Designing a minibinder for a Uri superfamily endonuclease

Target, a Uri superfamily endonuclease from Alphaproteobacteria: MDKNAATISEDLDQAHSALTAAGVAGTWVGADDVEALGNRKGAYILALRLAAIARVAVPGRDTISFKPAWYFYAGSARGSGGIRARLKRHFRHRKKIHWHIDRLTVNASLMAGFAVTNGRECDLVGHLLASQRFTIAAKGFGNTDCTVCHSHLLRRM

Starting minibinder, 83 residues: SIDEVIDKLEEMAAEIIKETGSEVYKEIAKILKDARNNDEKLDLLKELGALVESQEPTNDEAIDFAIMLEEKLFEIEEEEAAQ

Predicted starting complex, target first:
Amino acid sequence: MDKNAATISEDLDQAHSALTAAGVAGTWVGADDVEALGNRKGAYILALRLAAIARVAVPGRDTISFKPAWYFYAGSARGSGGIRARLKRHFRHRKKIHWHIDRLTVNASLMAGFAVTNGRECDLVGHLLASQRFTIAAKGFGNTDCTVCHSHLLRRM
Amino acid sequence: SIDEVIDKLEEMAAEIIKETGSEVYKEIAKILKDARNNDEKLDLLKELGALVESQEPTNDEAIDFAIMLEEKLFEIEEEEAAQ
């Protein structure tokens, strides 16, 4: 097993551990098995790794620099496409940039998704922050529908 | 198939209109209805792509509409490139 596989396992294990400690049950998928999610709806955590600095221009703000690290993005998936459609799109590197998270996923070296049937994305953020092993990576990412979260994009501390 | 995608997009547009009253999706629904009898279905979907990209959807169904349309347009581009 190469060092990158072991490192990926540790970072994903800590996110998984924080969620299971909070009583959250879910399924990890990657691009090769995302179709197994079928029509499940709820919420998800997208884990993505940047191998290099990504600089993202956000309208109305200075450019944000994202250092090489693992990032964790919480999203909702309550529409007809379910969790499968949302994660499948995130896993595709070639796409037109439409959402802020797209500026990160097109640069990600590795991605995985944690699917939570009937989950709520704000709860997932809360659980990861409550573990004290994760912090907000950038304010204002993915929290348009949430009045209590400052961001749905987290990173390991 | 393209006809199945058009059918599903019409269902989603109707739900979006019901939930939001969106005038843009009312126009999208008209375009989708016309596409059933149009030999230029692919061109109409491409025009819808541009229109949907100009929106900032926050409704879950509108987001999934955009994703489904994007995936179909991506498949069409791959098919055209392979010929």
């Amino acid at each position: 097993m190469d060092k990158n596989a072991a490192t990926i396992s540790e970072d994903l294990d800590q996110a998984h551990s924080a969620l299971t400690a909070a009583g959250v049950a879910g399924t990890w998928v990657g691009a090769d098995d995302v179709e197994a999610l079928g029509n499940r709806k709820g919420a998800y955590i997208l884990a993505l790794r940047l191998a290099a600095i990504a600089r993202v221009a956000v309208p109305g703000r200075d450019t944000i620099s994202f250092k090489p690290a693992w990032y964790f993005y919480a999203g909702s998936a309550r529409g007809s496409g379910g969790i499968r459609a949302r994660l499948k799109r995130h896993f595709r590197h070639r796409k037109k940039i439409h959402w802020h998270i797209d500026r990160l996923t097109v640069n990600a070296s590795l991605m995985a998704g944690f699917a939570v049937t009937n989950g709520r994305e704000c709860d997932l953020v809360g659980h990861l922050l409550a573990s004290q092993r994760f912090t907000i990576a950038a304010k204002g990412f993915g929290n348009t529908d949430c009045t209590v979260c400052h961001s749905h994009l987290l990173r390991r501390m | 198939s393209i006809d199945e995608v058009i059918d599903k997009l019409e269902e989603m547009a109707a739900e979006i209109i019901k939930e939001t009253g969106s005038e843009v999706y009312k126009e999208i629904a008209k375009i989708l209805k016309d596409a059933r009898n149009n030999d230029e279905k692919l061109d109409l979907l491409k025009e819808l792509g541009a229109l949907v990209e100009s929106q900032e959807p926050t409704n879950d169904e509108a987001i999934d509409f955009a994703i489904m349309l994007e995936e179909k347009l991506f498949e069409i581009e791959e098919e055209e490139a392979a010929q």

The target site is rich in positive charge. It includes a glycine-rich loop (R78 to G82), a helix bearing A85, R86 and R89, and a following loop with R92, R94, K96, H98 and W99. The starting binder meets it mainly through helix 4, which mixes acidic and hydrophobic side chains.

All structures and binding effects here are computed, not measured. Each mutant is made from the best binder so far, called the parent, and compared with it.

1. Would K8→I/M12→I/E70→D/E71→Y bind the target any differently from the parent? Prediction: Yes, far more weakly, with no reliable pose. In the parent, E70 on helix 4 forms salt bridges with target R89 and R92, while E71 and the helix 1 residues K8 and M12 only graze the target. A shorter aspartate may fail to reach those arginines, but the other changes could share the blame.

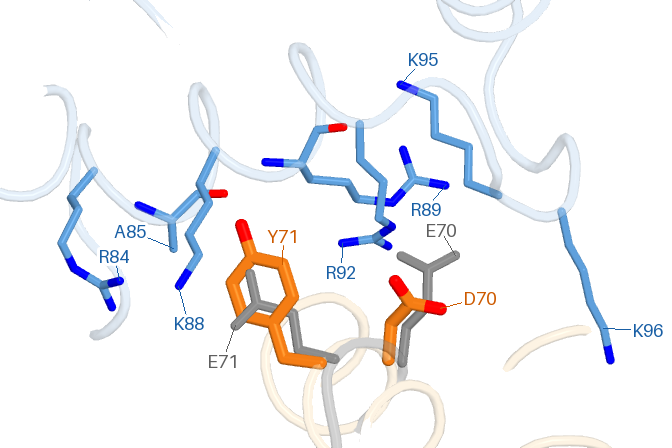
E70→D/E71→Y laid onto the parent's pose near target K88, R89 and R92, with old side chains gray, new ones orange and target residues blue. In every panel, a dashed line is a polar contact in that particular model; the text counts only contacts that most of the models share.

2. Suppose someone swaps in E53→D/I63→Y/I67→W/F74→W. Is that an upgrade? Prediction: No, a large downgrade, and no convincing complex emerges. The parent's E53, on helix 3, pairs with target K96. Along helix 4, I63 and I67 rest against target W99 and the target helix, and F74 lies against target R92 and R94. Larger rings may not fit these spaces.

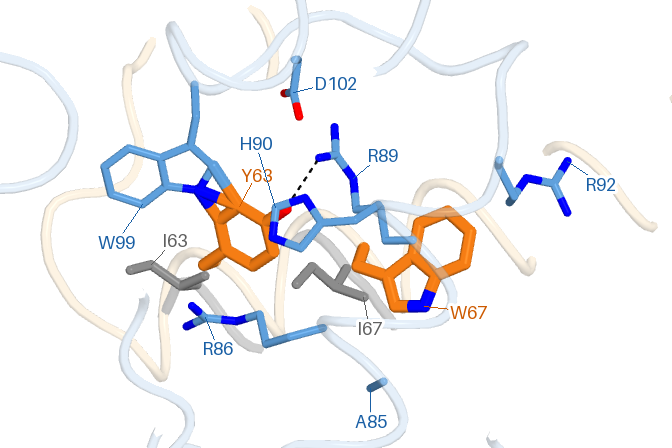
I67→W/I63→Y beside target A85, R86, R89 and W99.

3. What is the call on E53→D alone: keep, cut or indifferent? Prediction: Indifferent; binding is flat, and the parent stays. Aspartate no longer packs against target K96 but retains the salt bridge, suggesting that the charge matters more than the length.

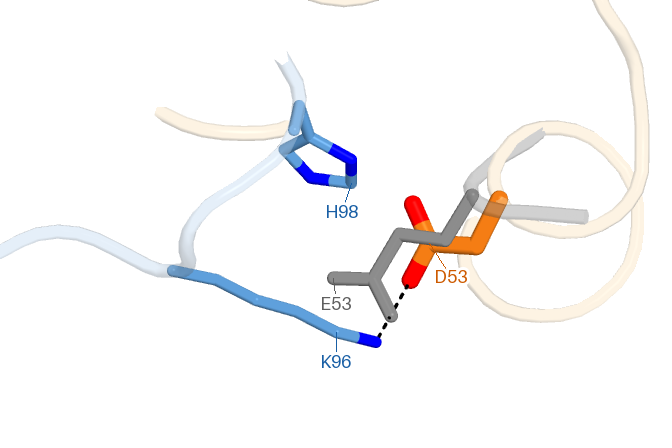
E53→D with target K96 and H98.

4. Would E53→D/E56→F/D60→Q alter binding? Prediction: Yes, it is much weaker, and the binder cannot be placed with confidence. The parent's loop residue E56 has no lasting contact, whereas D60 on helix 4 pairs with target R78 and R86. Neutralizing that acid is a plausible cause, though this mutant does not isolate it.

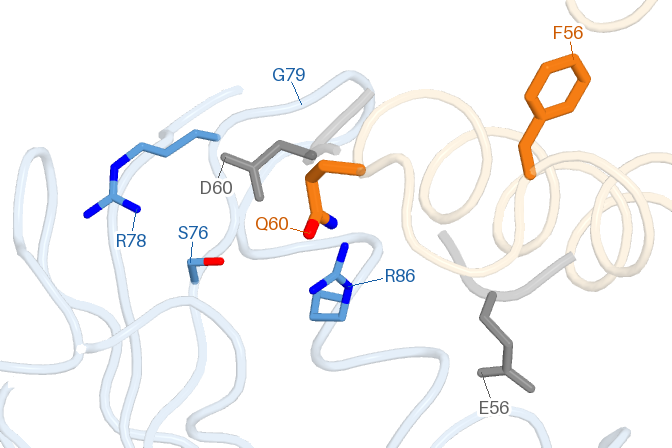
D60→Q/E56→F, shown with target S76, R78, G79 and R86.

5. Is E40→K/I67→E/F74→E an upgrade? Prediction: No, a severe downgrade that leaves the pose uncertain. Binder E40 sits in a loop without steady target contact. I67 and F74, however, lie against target W99 and arginine side chains. Even a positive site has nonpolar surfaces, which glutamates probably cover poorly.

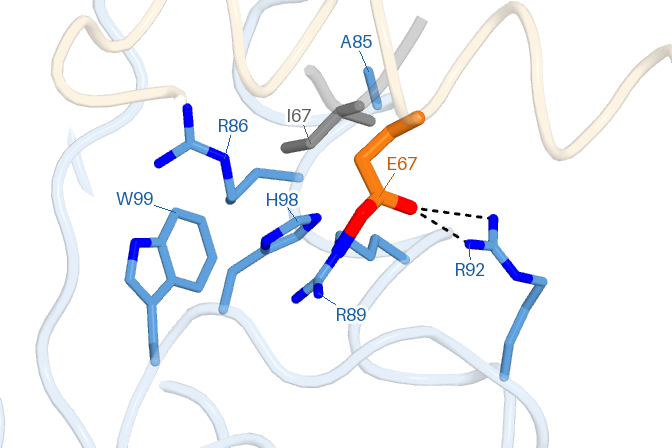
I67→E among target A85, R86, R89 and W99.

6. Keep, cut or indifferent on T58→K/E61→S/D64→L/F74→E? Prediction: Cut; binding worsens sharply, and no dependable pose remains. On the parent's helix 4, E61 hydrogen-bonds to target S80, and D64 engages target R86 and the backbone of S80 and G81. Leucine can make none of these polar bonds. The other changes, including the one at the marginal loop position 58, may add to the loss.

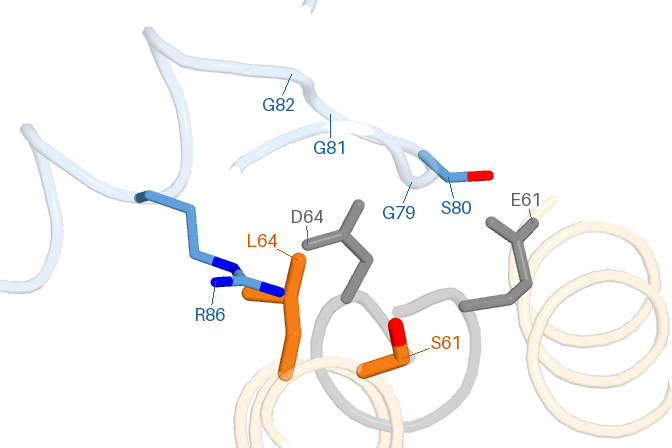
D64→L/E61→S near target G79 to G82 and R86.

7. Does K8→E/I16→V/D60→E/I63→E bind differently from the parent? Prediction: Yes, more weakly, and in another pose. Binder residue 60 leaves target R78 and R86 for R92, and residue 63 loses its packing against target R86 and W99. On helix 1, E8 brushes target H98 and position 16 stays out of contact. With the whole binder moving, no single change can be blamed.

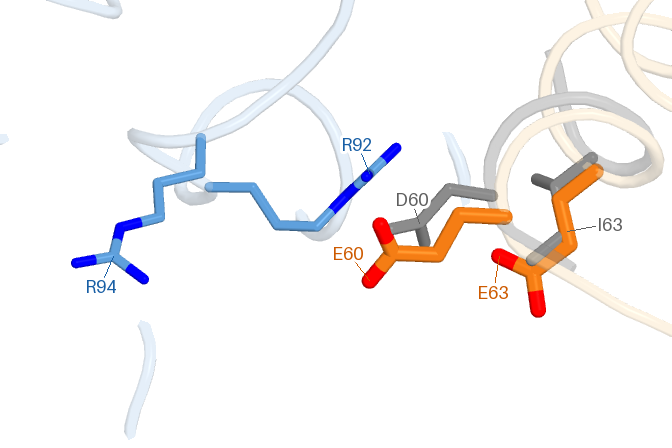
D60→E/I63→E near target R92 and R94, with the parent laid onto the new pose.

8. Suppose the only change is E61→D. Is that an upgrade? Prediction: No, a downgrade. The glutamate hydrogen-bonds to target S80, including its backbone, while aspartate only skims target G79 and S80. The charge is the same, so the lost reach is the likely cause.

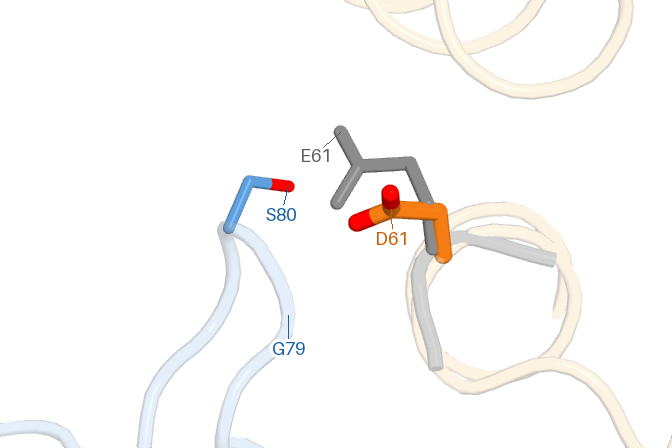
E61→D beside target G79 and S80.

9. What is the call on K8→P/E61→A/E71→R/F74→I? Prediction: Cut; binding worsens greatly, with no trustworthy pose. Alanine cannot reproduce E61's bonds to target S80, and isoleucine replaces the ring lying against target R92 and R94. Arginine brings positive charge near target K88 and R92, and proline may disrupt helix 1. Any of these could contribute.

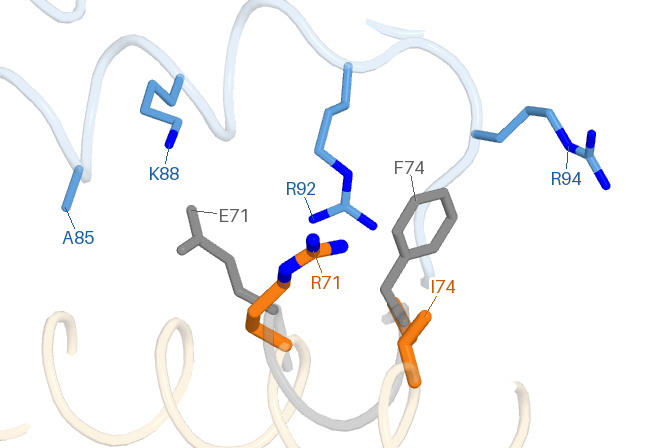
F74→I/E71→R with target A85, K88, R92 and R94.

10. Would E15→K/E56→F/P57→H/A66→Y bind any differently? Prediction: Yes, more strongly, and this mutant becomes the parent. These positions previously make little or no contact. In the binder's loop, F56 now packs against target H98 and W99, and H57 hydrogen-bonds to the backbone of target H98. Y66 on helix 4 both packs against and hydrogen-bonds to that histidine. Together the new contacts probably outweigh having K15, on helix 1, near the like-charged target K41.

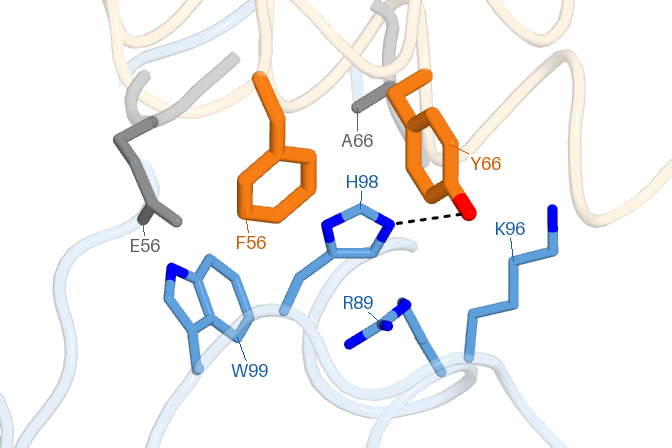
A66→Y/E56→F with target R89, K96, H98 and W99.

11. Is D60→Q by itself an upgrade? Prediction: No, a downgrade. Aspartate lies against target R78 and holds target R86 through a salt bridge and a backbone hydrogen bond. Glutamine offers only hydrogen bonding to that arginine, which suggests that the negative charge is useful here.

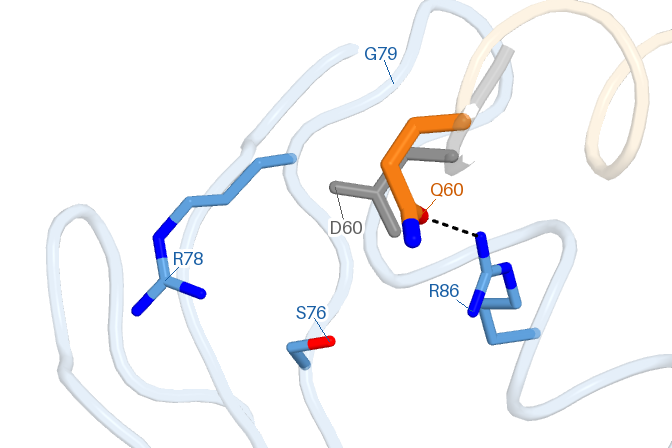
D60→Q near target S76, R78, G79 and R86.

12. Keep, cut or indifferent on K8→S/E61→K/E78→K? Prediction: Cut; binding worsens. Binder K61 loses the bonds to target S80, and the neighboring D60 loses its hold on target R86. Binder position 8 gives up only a faint touch, and position 78 on helix 4 has no steady contact either way, so E61→K is the likeliest cause.

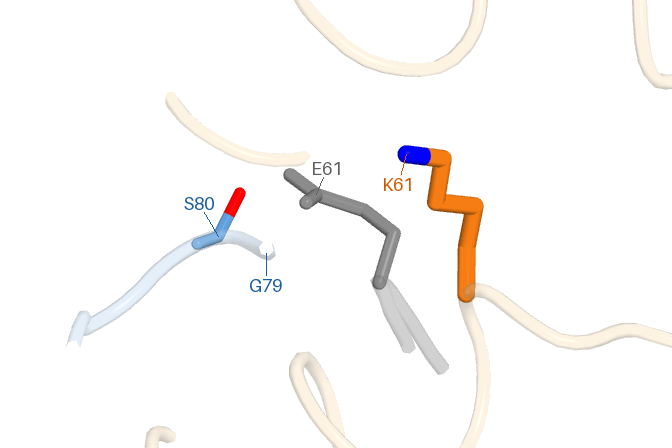
E61→K beside target G79 and S80.

13. Would I63→Y make a difference to binding? Prediction: Yes, it is weaker. Tyrosine keeps the packing against target R86 and W99 and adds hydrogen bonds to target R89 and W99. However, binder D60 loses its backbone hydrogen bond with target R86. The ring may crowd this spot, and added bonds need not mean a better fit.

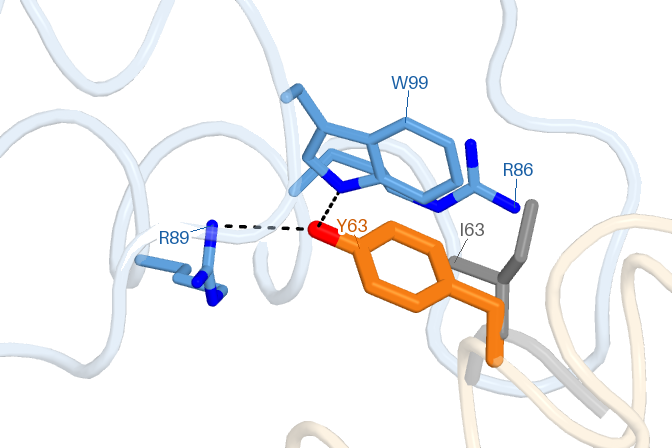
I63→Y among target R86, R89 and W99.

14. Suppose someone swaps in K8→L/V24→T/D60→E. Is that an upgrade? Prediction: No, more of a wash, so the parent stays. Binder E60 retains the salt bridge with target R86, although it loses the packing against target R78 and sits near the acidic target D145. Neither L8 nor T24, on helix 2, has a steady contact. Keeping the charge may explain why glutamate fares better than glutamine.

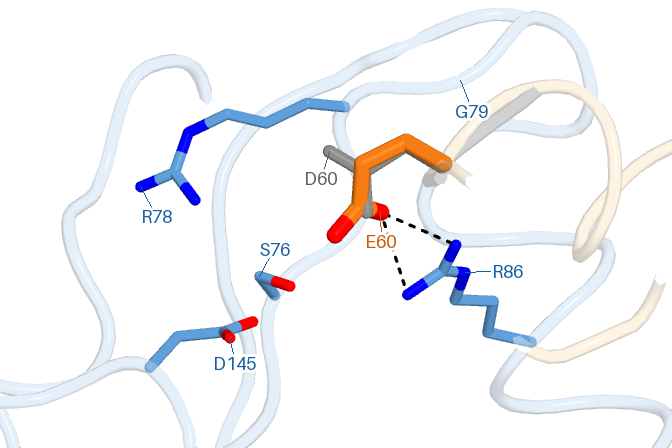
D60→E with target R78, R86 and D145.

15. What is the call on I63→E? Prediction: Indifferent; binding is flat, and the parent is retained. Glutamate still rests against target W99 and forms a salt bridge with target R86, while binder D60 loses its own. One acid seems simply to take over from another.

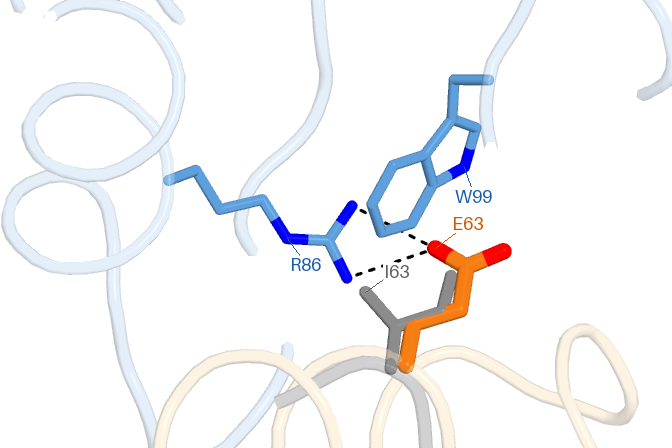
I63→E beside target R86 and W99.

16. Does I28→V bind any differently from the parent? Prediction: Yes, more strongly, and it becomes the new parent. Neither side chain at this helix 2 position makes steady contact with the target, so the contacts do not explain the gain.

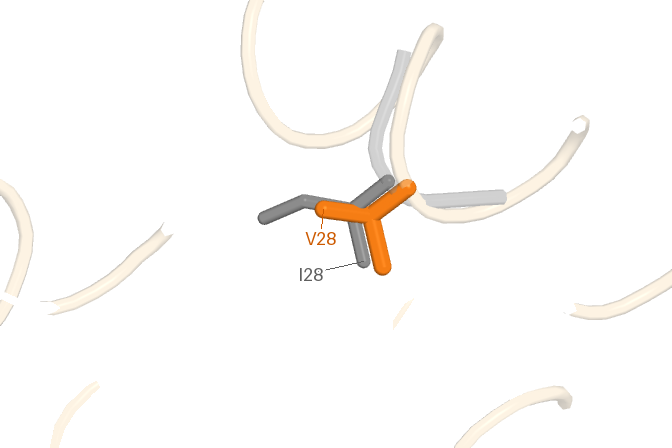
I28→V, with no target residue close enough to draw.

17. Would E53→L/F56→L/D64→E be an upgrade? Prediction: No, a large downgrade, without a credible pose. Leucine at 53 cannot form the salt bridge with target K96, and leucine at 56 removes the ring against target H98 and W99. Binder D64 fits closely against the backbone of target G79 to G81, where glutamate may be too long. These effects cannot be separated.

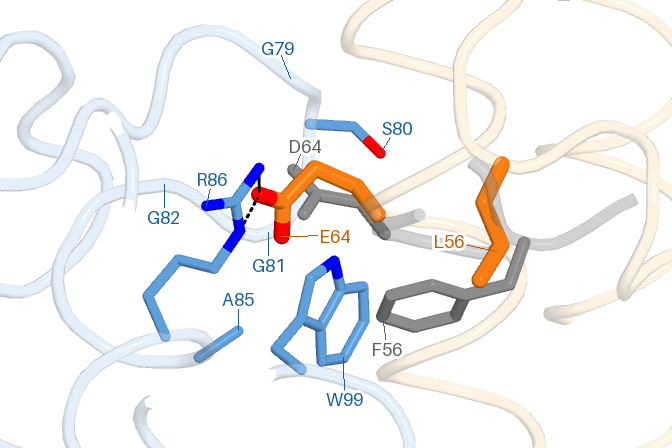
D64→E/F56→L with target G79 to G82, R86 and W99.

18. Keep, cut or indifferent on E53→D/I63→E/M68→V? Prediction: Keep; binding improves, and all three changes carry forward. Binder D53 still pairs with target K96 and trades packing against target H98 for a hydrogen bond. E63 takes over from D60 in pairing with target R86, and hydrogen-bonds to target W99. V68 on helix 4 newly grazes target G81, and binder K8 reaches the backbone of target S80. E53→D and I63→E are each neutral in earlier parents, so the gain may come from M68→V or from the combination.

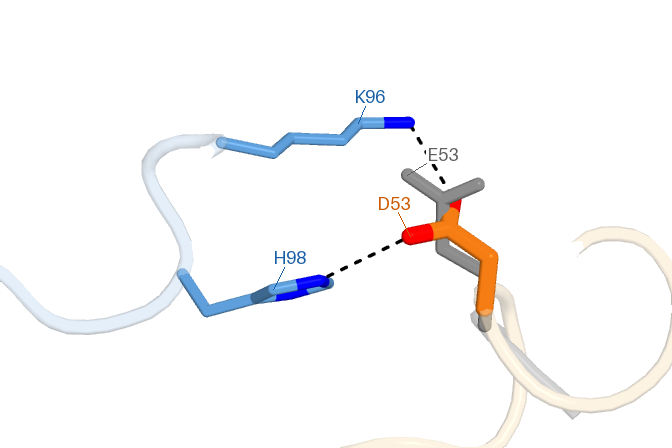
E53→D near target K96 and H98.

The best design overall is mutant 18: SIDEVIDKLEEMAAKIIKETGSEVYKEVAKILKDARNNDEKLDLLKELGALVDSQFHTNDEAEDFYIVLEEKLFEIEEEEAAQ

It carries E15→K/I28→V/E53→D/E56→F/P57→H/I63→E/A66→Y/M68→V. It is predicted to bind far better than the starting design, and its interface is modelled with confidence.

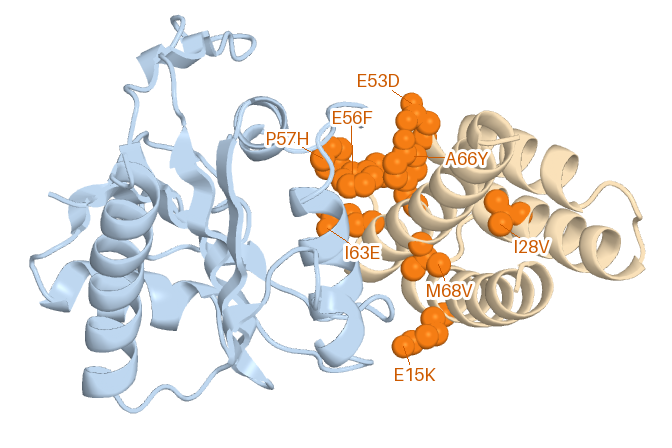
The final complex, with the target pale blue, the binder pale orange and side chains that differ from the start as orange spheres.

What does this target want from a binder? The predictions favor an acidic helix 4 with side chains of the right reach. Binder E61 and D64 hydrogen-bond to the target's glycine-rich loop, with direct evidence for glutamate's length at 61. Acids at binder positions 60, 63 and 64 surround target R86, though isoleucine also serves at 63. Binder E70, E71, E75 and E77 pair with the basic stretch from target R84 to R94, and either acid at binder position 53 suits target K96.

The predictions also favor nonpolar packing from binder I67 and F74, and the rings of F56, H57 and Y66, as a group, around target H98 and W99. Away from the interface, they prefer valine to isoleucine at binder position 28.

They argue against shortening binder E61, neutralizing D60 or placing tyrosine at 63. Putting lysine at 61 or replacing binder D64, I67, E70 or F74 also looks risky, although that evidence comes only from mutants with several changes.